Improving the predicted binding of a nanobody to a HicB-like antitoxin

The target is a HicB-like antitoxin domain-containing protein from Rhodospirillales.

Target sequence: MKGYITIVRRGQNDAYQAEVLGVPDCKATAATVDEALDAANKTLRRRATELNTKGMTLPQPRPSHDMFAEVSKRSAVAGACLRAPQMSA

Starting nanobody, numbered sequentially along the chain: QLQLVESGGGLVQPGGSLRLSCEASGFTGGITYIGWYRQAPGKQRELVAFISSGGRTNYADSVKGRFTISRDNAKNTVYLQMNSLRPEDTAIYYCAALGERKGFDVFYWGKGTPVTVSS

A model of the two together, with the target as the first chain:
Amino acid sequence: MKGYITIVRRGQNDAYQAEVLGVPDCKATAATVDEALDAANKTLRRRATELNTKGMTLPQPRPSHDMFAEVSKRSAVAGACLRAPQMSA
Amino acid sequence: QLQLVESGGGLVQPGGSLRLSCEASGFTGGITYIGWYRQAPGKQRELVAFISSGGRTNYADSVKGRFTISRDNAKNTVYLQMNSLRPEDTAIYYCAALGERKGFDVFYWGKGTPVTVSS
Repeated sequence: MKGYITIVRRGQNDAYQAEVLGVPDCKATAATVDEALDAANKTLRRRATELNTKGMTLPQPRPSHDMFAEVSKRSAVAGACLRAPQMSA
Repeated sequence: QLQLVESGGGLVQPGGSLRLSCEASGFTGGITYIGWYRQAPGKQRELVAFISSGGRTNYADSVKGRFTISRDNAKNTVYLQMNSLRPEDTAIYYCAALGERKGFDVFYWGKGTPVTVSS
């Protein structure tokens, strides 16, 4: 599977922060890992739509196995490989 | 919601045994494999053992013949039987799972359970 590698870390005042790597300003904070990933996925889809209106695209997706190294390197509590958003051509 | 709940850690003398358990929930698309990593003070996390959905096992060389991973598929529970424990096995043991949730591949760590092997 290829997609957008996302890591989740424990935040100070919020329970968890999810960050979609390689996509600027594509982050979310939530009370649970589950909710943080859901919110990050929604942000990713919004970013894709915004770029599309400017004739631009997201960075190239990565193999899902890359998440293991990213999680380890950042001492994250979870990793995910989010699917590429559906694009209107 | 995603959860990995570990139990079974503790203090044990060299040559002793412990059995770790991990119960996984929230992987709605199923679990590809589940197992254990460990982290000793000042070292990086290292693989200990994994078991796949098909029952295939994989062990670190340092634990082969001493540790046995097994799985109760009916309960999404994995066990690590640790025999002939050595001081070098002292670490925090983390349950880890790779599976699918809501169409995503997700890799999740538990909070860890400490194991100390000391005289």

All structures here are computed, so every effect on binding is a prediction rather than a measurement.

1. With Arg101Asn, Lys102Leu and Phe104Glu in CDR3, the nanobody is predicted to bind far worse than the starting design, which remains the baseline. Originally, Arg101 forms salt bridges with target Asp34 and Asp38, Lys102 also pairs with Asp38, and Phe104 rests against target Asn41 and Leu82. The variant cannot be placed reliably, so its contacts are unknown. Removing two positive charges and adding a negative one probably suits this acidic helix poorly.

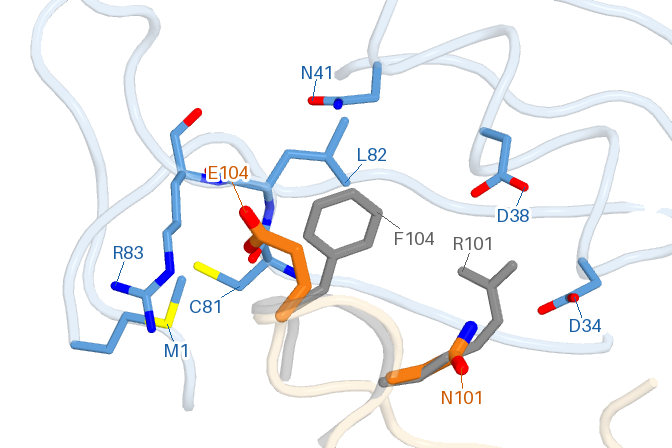
Phe104Glu and Arg101Asn are overlaid on the earlier pose, with old side chains gray, new ones orange, and target residues, including Asp34, Asp38 and Leu82, blue. Each close-up shows one of several predicted models, with close polar atoms joined by dashes; the discussion ignores those that don't recur across predictions.

2. The CDR3 mutations Phe104Tyr and Asp105Leu give a design that is predicted to bind better and becomes the baseline. Tyr104 keeps the contact with target Leu82, packs against Leu37 instead of Asn41, and adds a hydrogen bond to Asp38. Leu105 retains the aspartate's contact with target Met1 and backbone hydrogen bond to Cys81, while also reaching Met67. Either mutation could help: tyrosine offers a hydroxyl to an acid, and leucine offers a nonpolar surface to methionines.

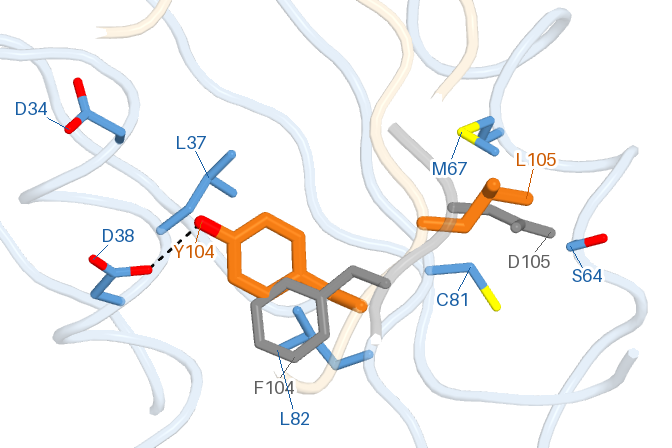
Phe104Tyr and Asp105Leu are shown with target Leu37, Asp38, Met67, Cys81 and Leu82.

3. Combining Gly103Ser, Leu105Phe and Phe107Tyr in CDR3 is predicted to make binding far worse. Gly103 forms a backbone hydrogen bond with target Arg83, whereas Ser103 only grazes that residue and Asn41. Phe105 keeps target Met1 and Cys81 but loses Met67. Tyr107 picks up target Met67 while preserving the packing against Phe68 and the backbone bond to Gly79. Glycine may allow a backbone shape that serine disfavors, though this step does not isolate it.

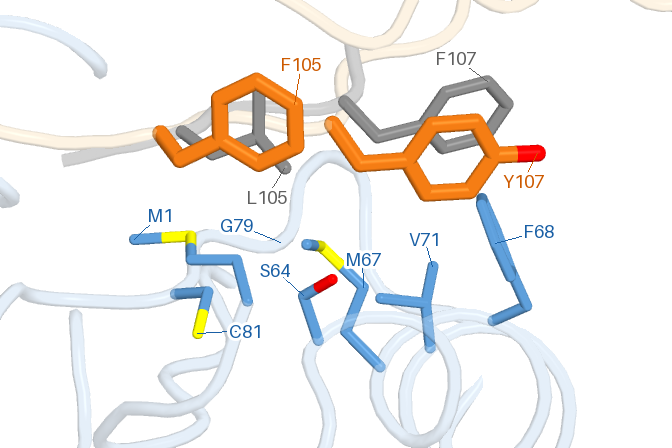
Leu105Phe and Phe107Tyr appear beside target Met1, Met67, Phe68, Gly79 and Cys81.

4. A variant with Gly30Asn in CDR1 and Tyr104Phe and Leu105Asn in CDR3 is predicted to bind far worse. Position 30 makes no lasting contact in either form. Phe104 still lies against target Leu37 and Leu82 and adds Ala80, but without a hydroxyl it loses the bond to Asp38. Asn105 holds the backbone bond to target Cys81 while giving up Met1 and Met67, suggesting that a small polar side chain is a poor partner for these methionines.

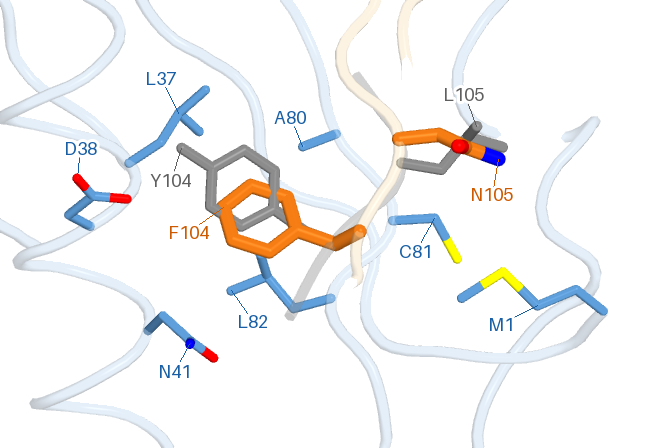
Tyr104Phe and Leu105Asn are drawn with target Met1, Leu37, Asp38, Cys81 and Leu82.

5. Gly103Leu, Val106Lys and Phe107Tyr, all in CDR3, yield a design predicted to bind worse. Leu103 loses glycine's backbone bond to target Arg83. Where Val106 made only glancing contacts, Lys106 forms a salt bridge with target Asp34 and leans on Leu37. Tyr107 extends its packing from target Phe68 to Met67, Val71 and Gly79. The nanobody also shifts, and its Leu2 and Arg101 stop packing against target Asp34. The new contacts apparently fail to offset the losses.

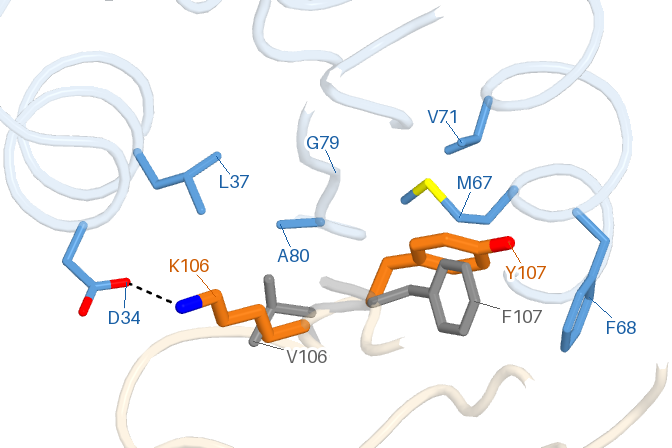
Phe107Tyr and Val106Lys are shown near target Asp34, Leu37, Met67, Phe68 and Val71.

6. With Tyr33Pro in CDR1 and Lys102Arg and Phe107Leu in CDR3, the nanobody is predicted to bind better, and all three mutations enter the baseline. Neither Tyr33 nor Lys102 had a stable contact in the previous baseline. Now Pro33 meets target Phe68, and Arg102 forms a salt bridge with target Asp38. Leu107 keeps the backbone bond to target Gly79 and spreads its packing from Phe68 to Met67, Val71 and Gly79. As the binder repositions, its framework Tyr37 and Gln44 gain hydrogen bonds to the target's Phe68 backbone and Ser75, respectively, while its Leu2 leaves target Asp34. Smaller nonpolar residues may let it settle more closely around target Phe68, but the credit cannot be divided.

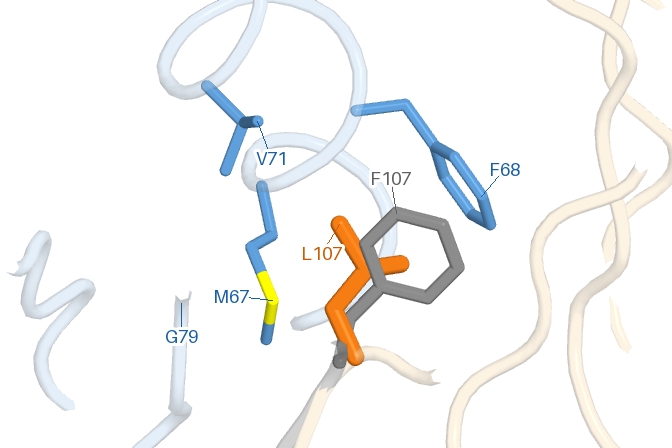
Phe107Leu is shown among target Met67, Phe68, Val71 and Gly79.

7. Gly30Asn in CDR1 and Thr57Ala in CDR2 leave predicted binding about the same, so the baseline stands. Neither position engages the target consistently before or after mutation, which probably explains the tolerance. Binder Leu107 loses its packing against target Gly79 at no evident cost. This step also suggests that the CDR3 mutations, rather than Gly30Asn, caused the decline in step 4.

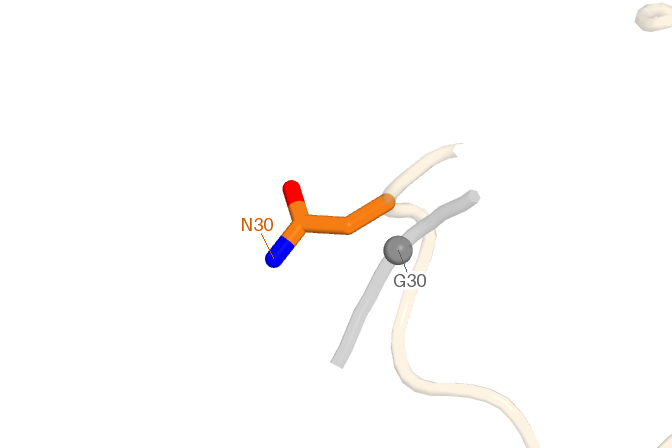
Gly30Asn is shown with no target residue near enough to draw.

8. The design carrying Ile34Glu in CDR1 with Ala96Phe and Tyr104Trp in CDR3 is predicted to bind far worse. Binder Ile34 and Ala96 both brush target Phe68, and their replacements make no stable contact. Trp104 packs broadly, reaching target Arg83, but lacks tyrosine's hydrogen bond to Asp38. The binder moves, losing the Pro33 packing and both framework hydrogen bonds gained in step 6. The added bulk or charge may be incompatible with that arrangement.

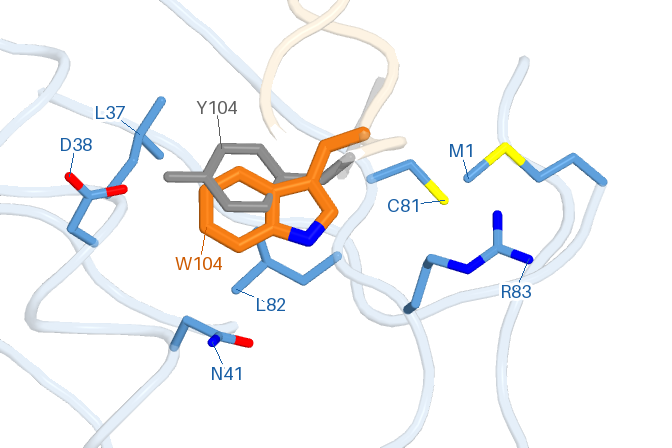
Tyr104Trp appears with target Leu37, Asp38, Asn41, Leu82 and Arg83.

9. After Thr32Asn and Ile34Met in CDR1 and Leu105Ile in CDR3, the nanobody is predicted to bind better and becomes the baseline. Position 32 still has no regular partner, and Met34 skims target Phe68 as isoleucine did. Ile105 preserves leucine's packing against target Met1 and backbone bond to Cys81. Elsewhere, binder Ser52 gains contact with target His65, while binder Leu107 stops packing against target Val71 and Gly79. These small differences do not clearly explain the improvement.

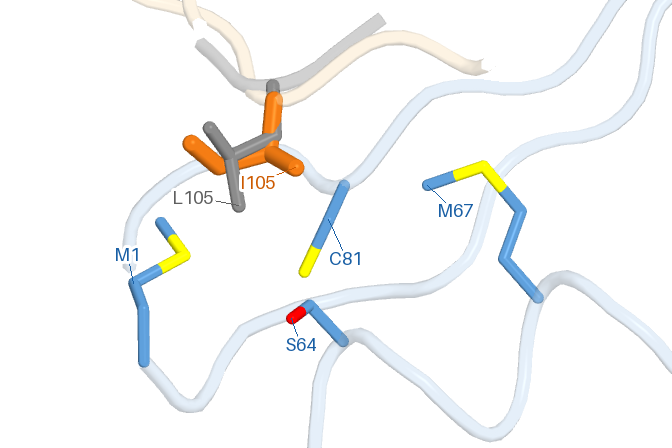
Leu105Ile is drawn beside target Met1, Ser64, Met67 and Cys81.

10. Glu100Gln, Arg102Tyr and Val106Asp in CDR3 produce a variant predicted to bind far worse. Two salt bridges disappear: Gln100 cannot reproduce glutamate's pairing with target Arg83, and Tyr102 loses arginine's pairing with target Asp38, along with its packing against Asp34. Asp106, like valine, only skirts target Met67, Gly79 and Ala80, none of which offers a countercharge. Both the lost pairs and the unmatched acid could contribute.

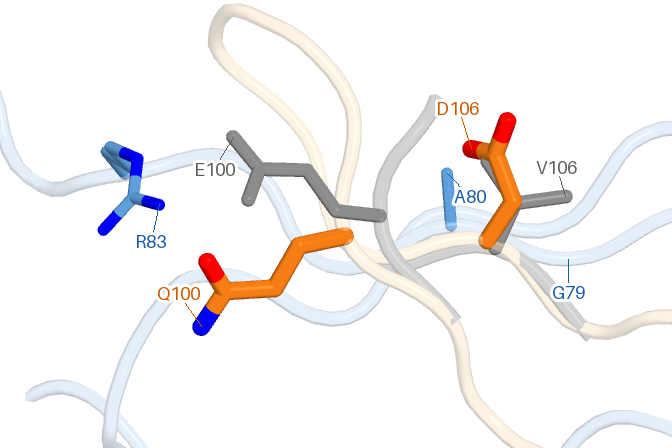
Val106Asp and Glu100Gln are shown with target Gly79, Ala80 and Arg83.

11. With Pro33Leu in CDR1, Phe50Glu in CDR2 and Tyr104Lys in CDR3, predicted binding is far worse. Leu33 maintains proline's contact with target Phe68. Lys104 still lies along target Leu37 and Leu82, loses Asn41, and exchanges the hydrogen bond to Asp38 for a salt bridge. Glu50, however, loses phenylalanine's packing against target His65 and Phe68, and framework contacts from Tyr37, Gln44 and Leu47 disappear too. Replacing a ring with a charge beside those aromatic target residues is a plausible cause.

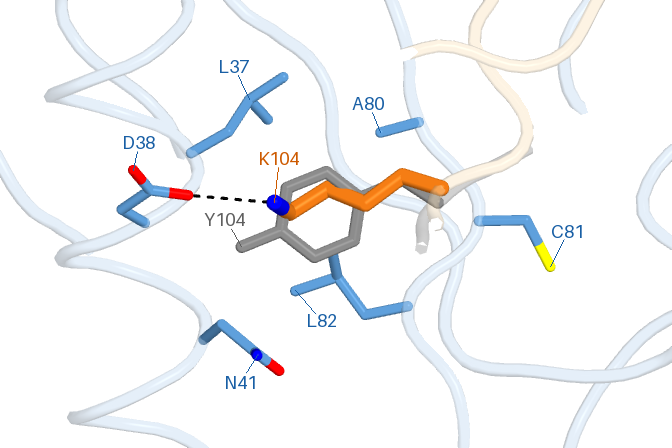
Tyr104Lys appears near target Leu37, Asp38, Asn41 and Leu82.

12. A nanobody bearing Gly35Phe in CDR1 plus Leu98Asn and Ile105Trp in CDR3 is predicted to bind far worse. Leu98 sits against target Ser64, Met67 and Phe68, and Gly35 lightly touches that same phenylalanine. Neither replacement holds a contact. Trp105 retains target Met1 and Cys81 and adds Met67, but the binder shifts and loses contacts made by its Pro33, Tyr37 and Gln44. Added bulk and the loss of a nonpolar side chain may together spoil the fit around target Phe68.

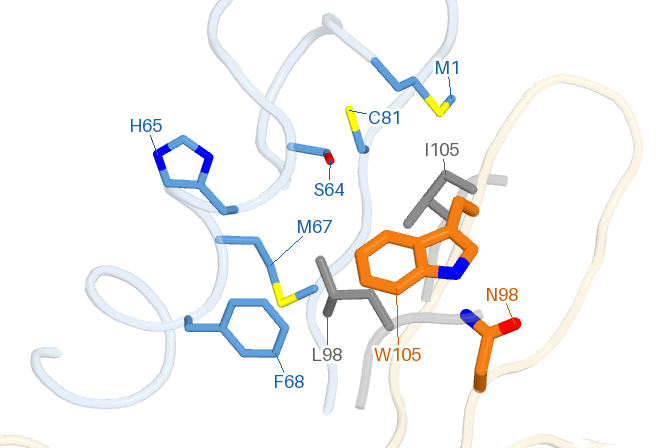
Ile105Trp and Leu98Asn are drawn with target Met1, Ser64, Met67, Phe68 and Cys81.

13. Phe50Ile in CDR2, together with Arg102Pro and Val106Ala in CDR3, gives a design predicted to bind far worse. Ile50 loses target His65 and Phe68, suggesting that being nonpolar is not enough here. Pro102 only grazes target Asn41 and gives up the salt bridge to Asp38, although binder Arg101 takes over that pairing. Ala106 remains as marginal a contact as valine. Lost aromatic packing and a loop constrained by proline are both possible explanations.

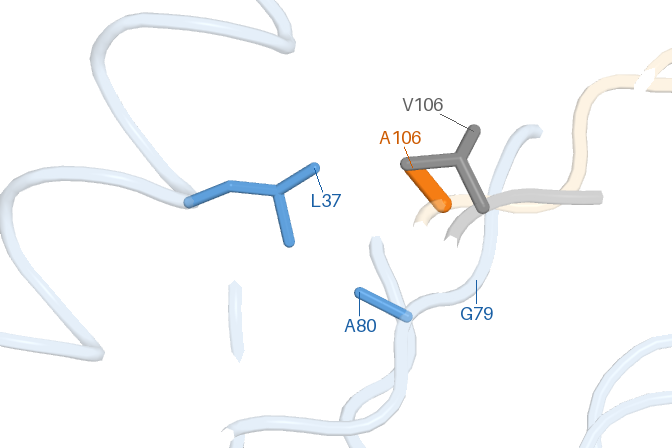
Val106Ala is shown beside target Leu37, Gly79 and Ala80.

14. With Met34Phe in CDR1 and Arg101His in CDR3, the nanobody is predicted to bind about as well as the baseline, which is retained. Phe34 touches target Phe68 as lightly as methionine does. His101 replaces arginine's salt bridge to target Asp34 with a hydrogen bond, and binder Val106 gains packing against target Ala80. A hydrogen bond may therefore be sufficient at position 101.

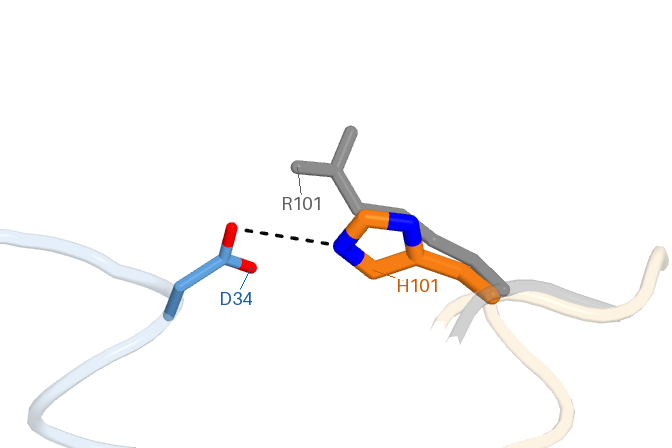
Arg101His is drawn with target Asp34.

15. Pro33Tyr in CDR1 and Phe50Met in CDR2 are predicted to make binding far worse. Restoring the original tyrosine removes proline's contact with target Phe68. Met50 still reaches target Phe68 but loses His65, as does binder Ser52. This fits a preference for a compact residue at 33 and a flat ring at 50, although their separate effects are unknown.

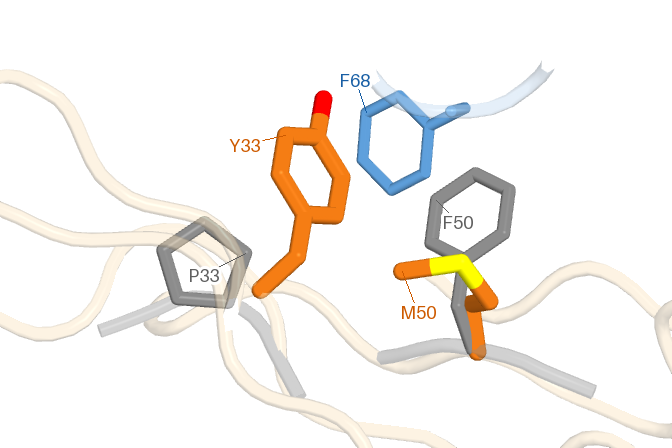
Pro33Tyr and Phe50Met appear with target Phe68, with the old binder overlaid on the new pose.

16. The variant with Phe50Arg in CDR2 and Leu107Glu in CDR3 is predicted to bind far worse. Arg50 keeps neither of the ring's contacts with target His65 and Phe68. Glu107 preserves the backbone bond to target Gly79 but loses leucine's packing against Met67 and Phe68. The nanobody shifts, shedding contacts from its Pro33, Tyr37 and Gln44. Charged side chains probably gain too little on this largely nonpolar patch to pay for leaving water.

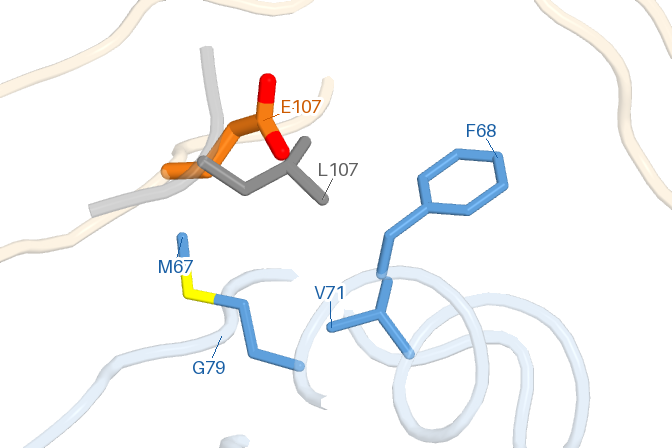
Leu107Glu is shown with target Met67, Phe68, Val71 and Gly79.

17. Given Phe50Leu in CDR2 and Arg101Asn and Ile105Trp in CDR3, the nanobody is predicted to bind worse. Leu50 keeps target His65 and Phe68, and Trp105 keeps target Met1 and the backbone bond to Cys81. Asn101 loses the salt bridge to target Asp34 and, unlike histidine, supplies no substitute. That is the clearest loss, though a poorer fit at either of the other positions could also matter.

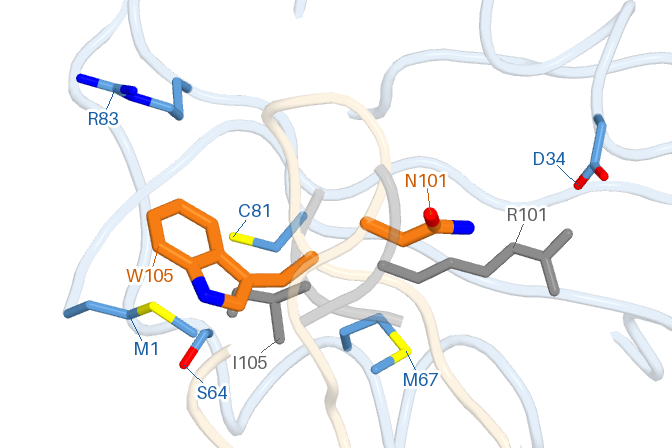
Ile105Trp and Arg101Asn appear with target Met1, Asp34, Met67 and Cys81.

The best design is the baseline from step 9, which is predicted to bind far better than the starting nanobody. It carries Thr32Asn, Tyr33Pro, Ile34Met, Lys102Arg, Phe104Tyr, Asp105Ile and Phe107Leu.

Final sequence: QLQLVESGGGLVQPGGSLRLSCEASGFTGGINPMGWYRQAPGKQRELVAFISSGGRTNYADSVKGRFTISRDNAKNTVYLQMNSLRPEDTAIYYCAALGERRGYIVLYWGKGTPVTVSS

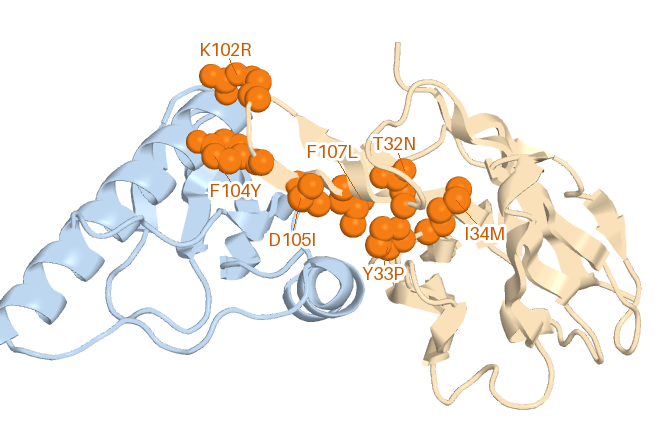
The whole final complex is shown with the target pale blue, the binder pale orange, and side chains that differ from the start as orange spheres.

The predictions favor a binder that surrounds target Phe68 with nonpolar and aromatic side chains, here Pro33, Phe50, Leu98 and Leu107, supported by framework Tyr37 and Leu47. Phenylalanine appears best at 50, where it also covers target His65. Every design replacing it fares worse, although each carries other mutations.

Along CDR3, the models favor backbone hydrogen bonds from binder positions 103, 105 and 107 to target Arg83, Cys81 and Gly79, with glycine at 103 and medium-sized aliphatic residues at 105 and 107. Tyrosine suits 104, packing against target Leu37 and Leu82 while bonding to Asp38. Charges are favored where they have partners: binder Glu100 with target Arg83, Arg102 with target Asp38, and Arg101, or a hydrogen-bonding histidine, with target Asp34. Binder positions 30 and 57 seem to matter little.

The predictions argue against charged or small polar residues facing target Met67 and Phe68, against adding a side chain at binder position 103, and against combinations of bulky mutations that dislodge the framework from the target.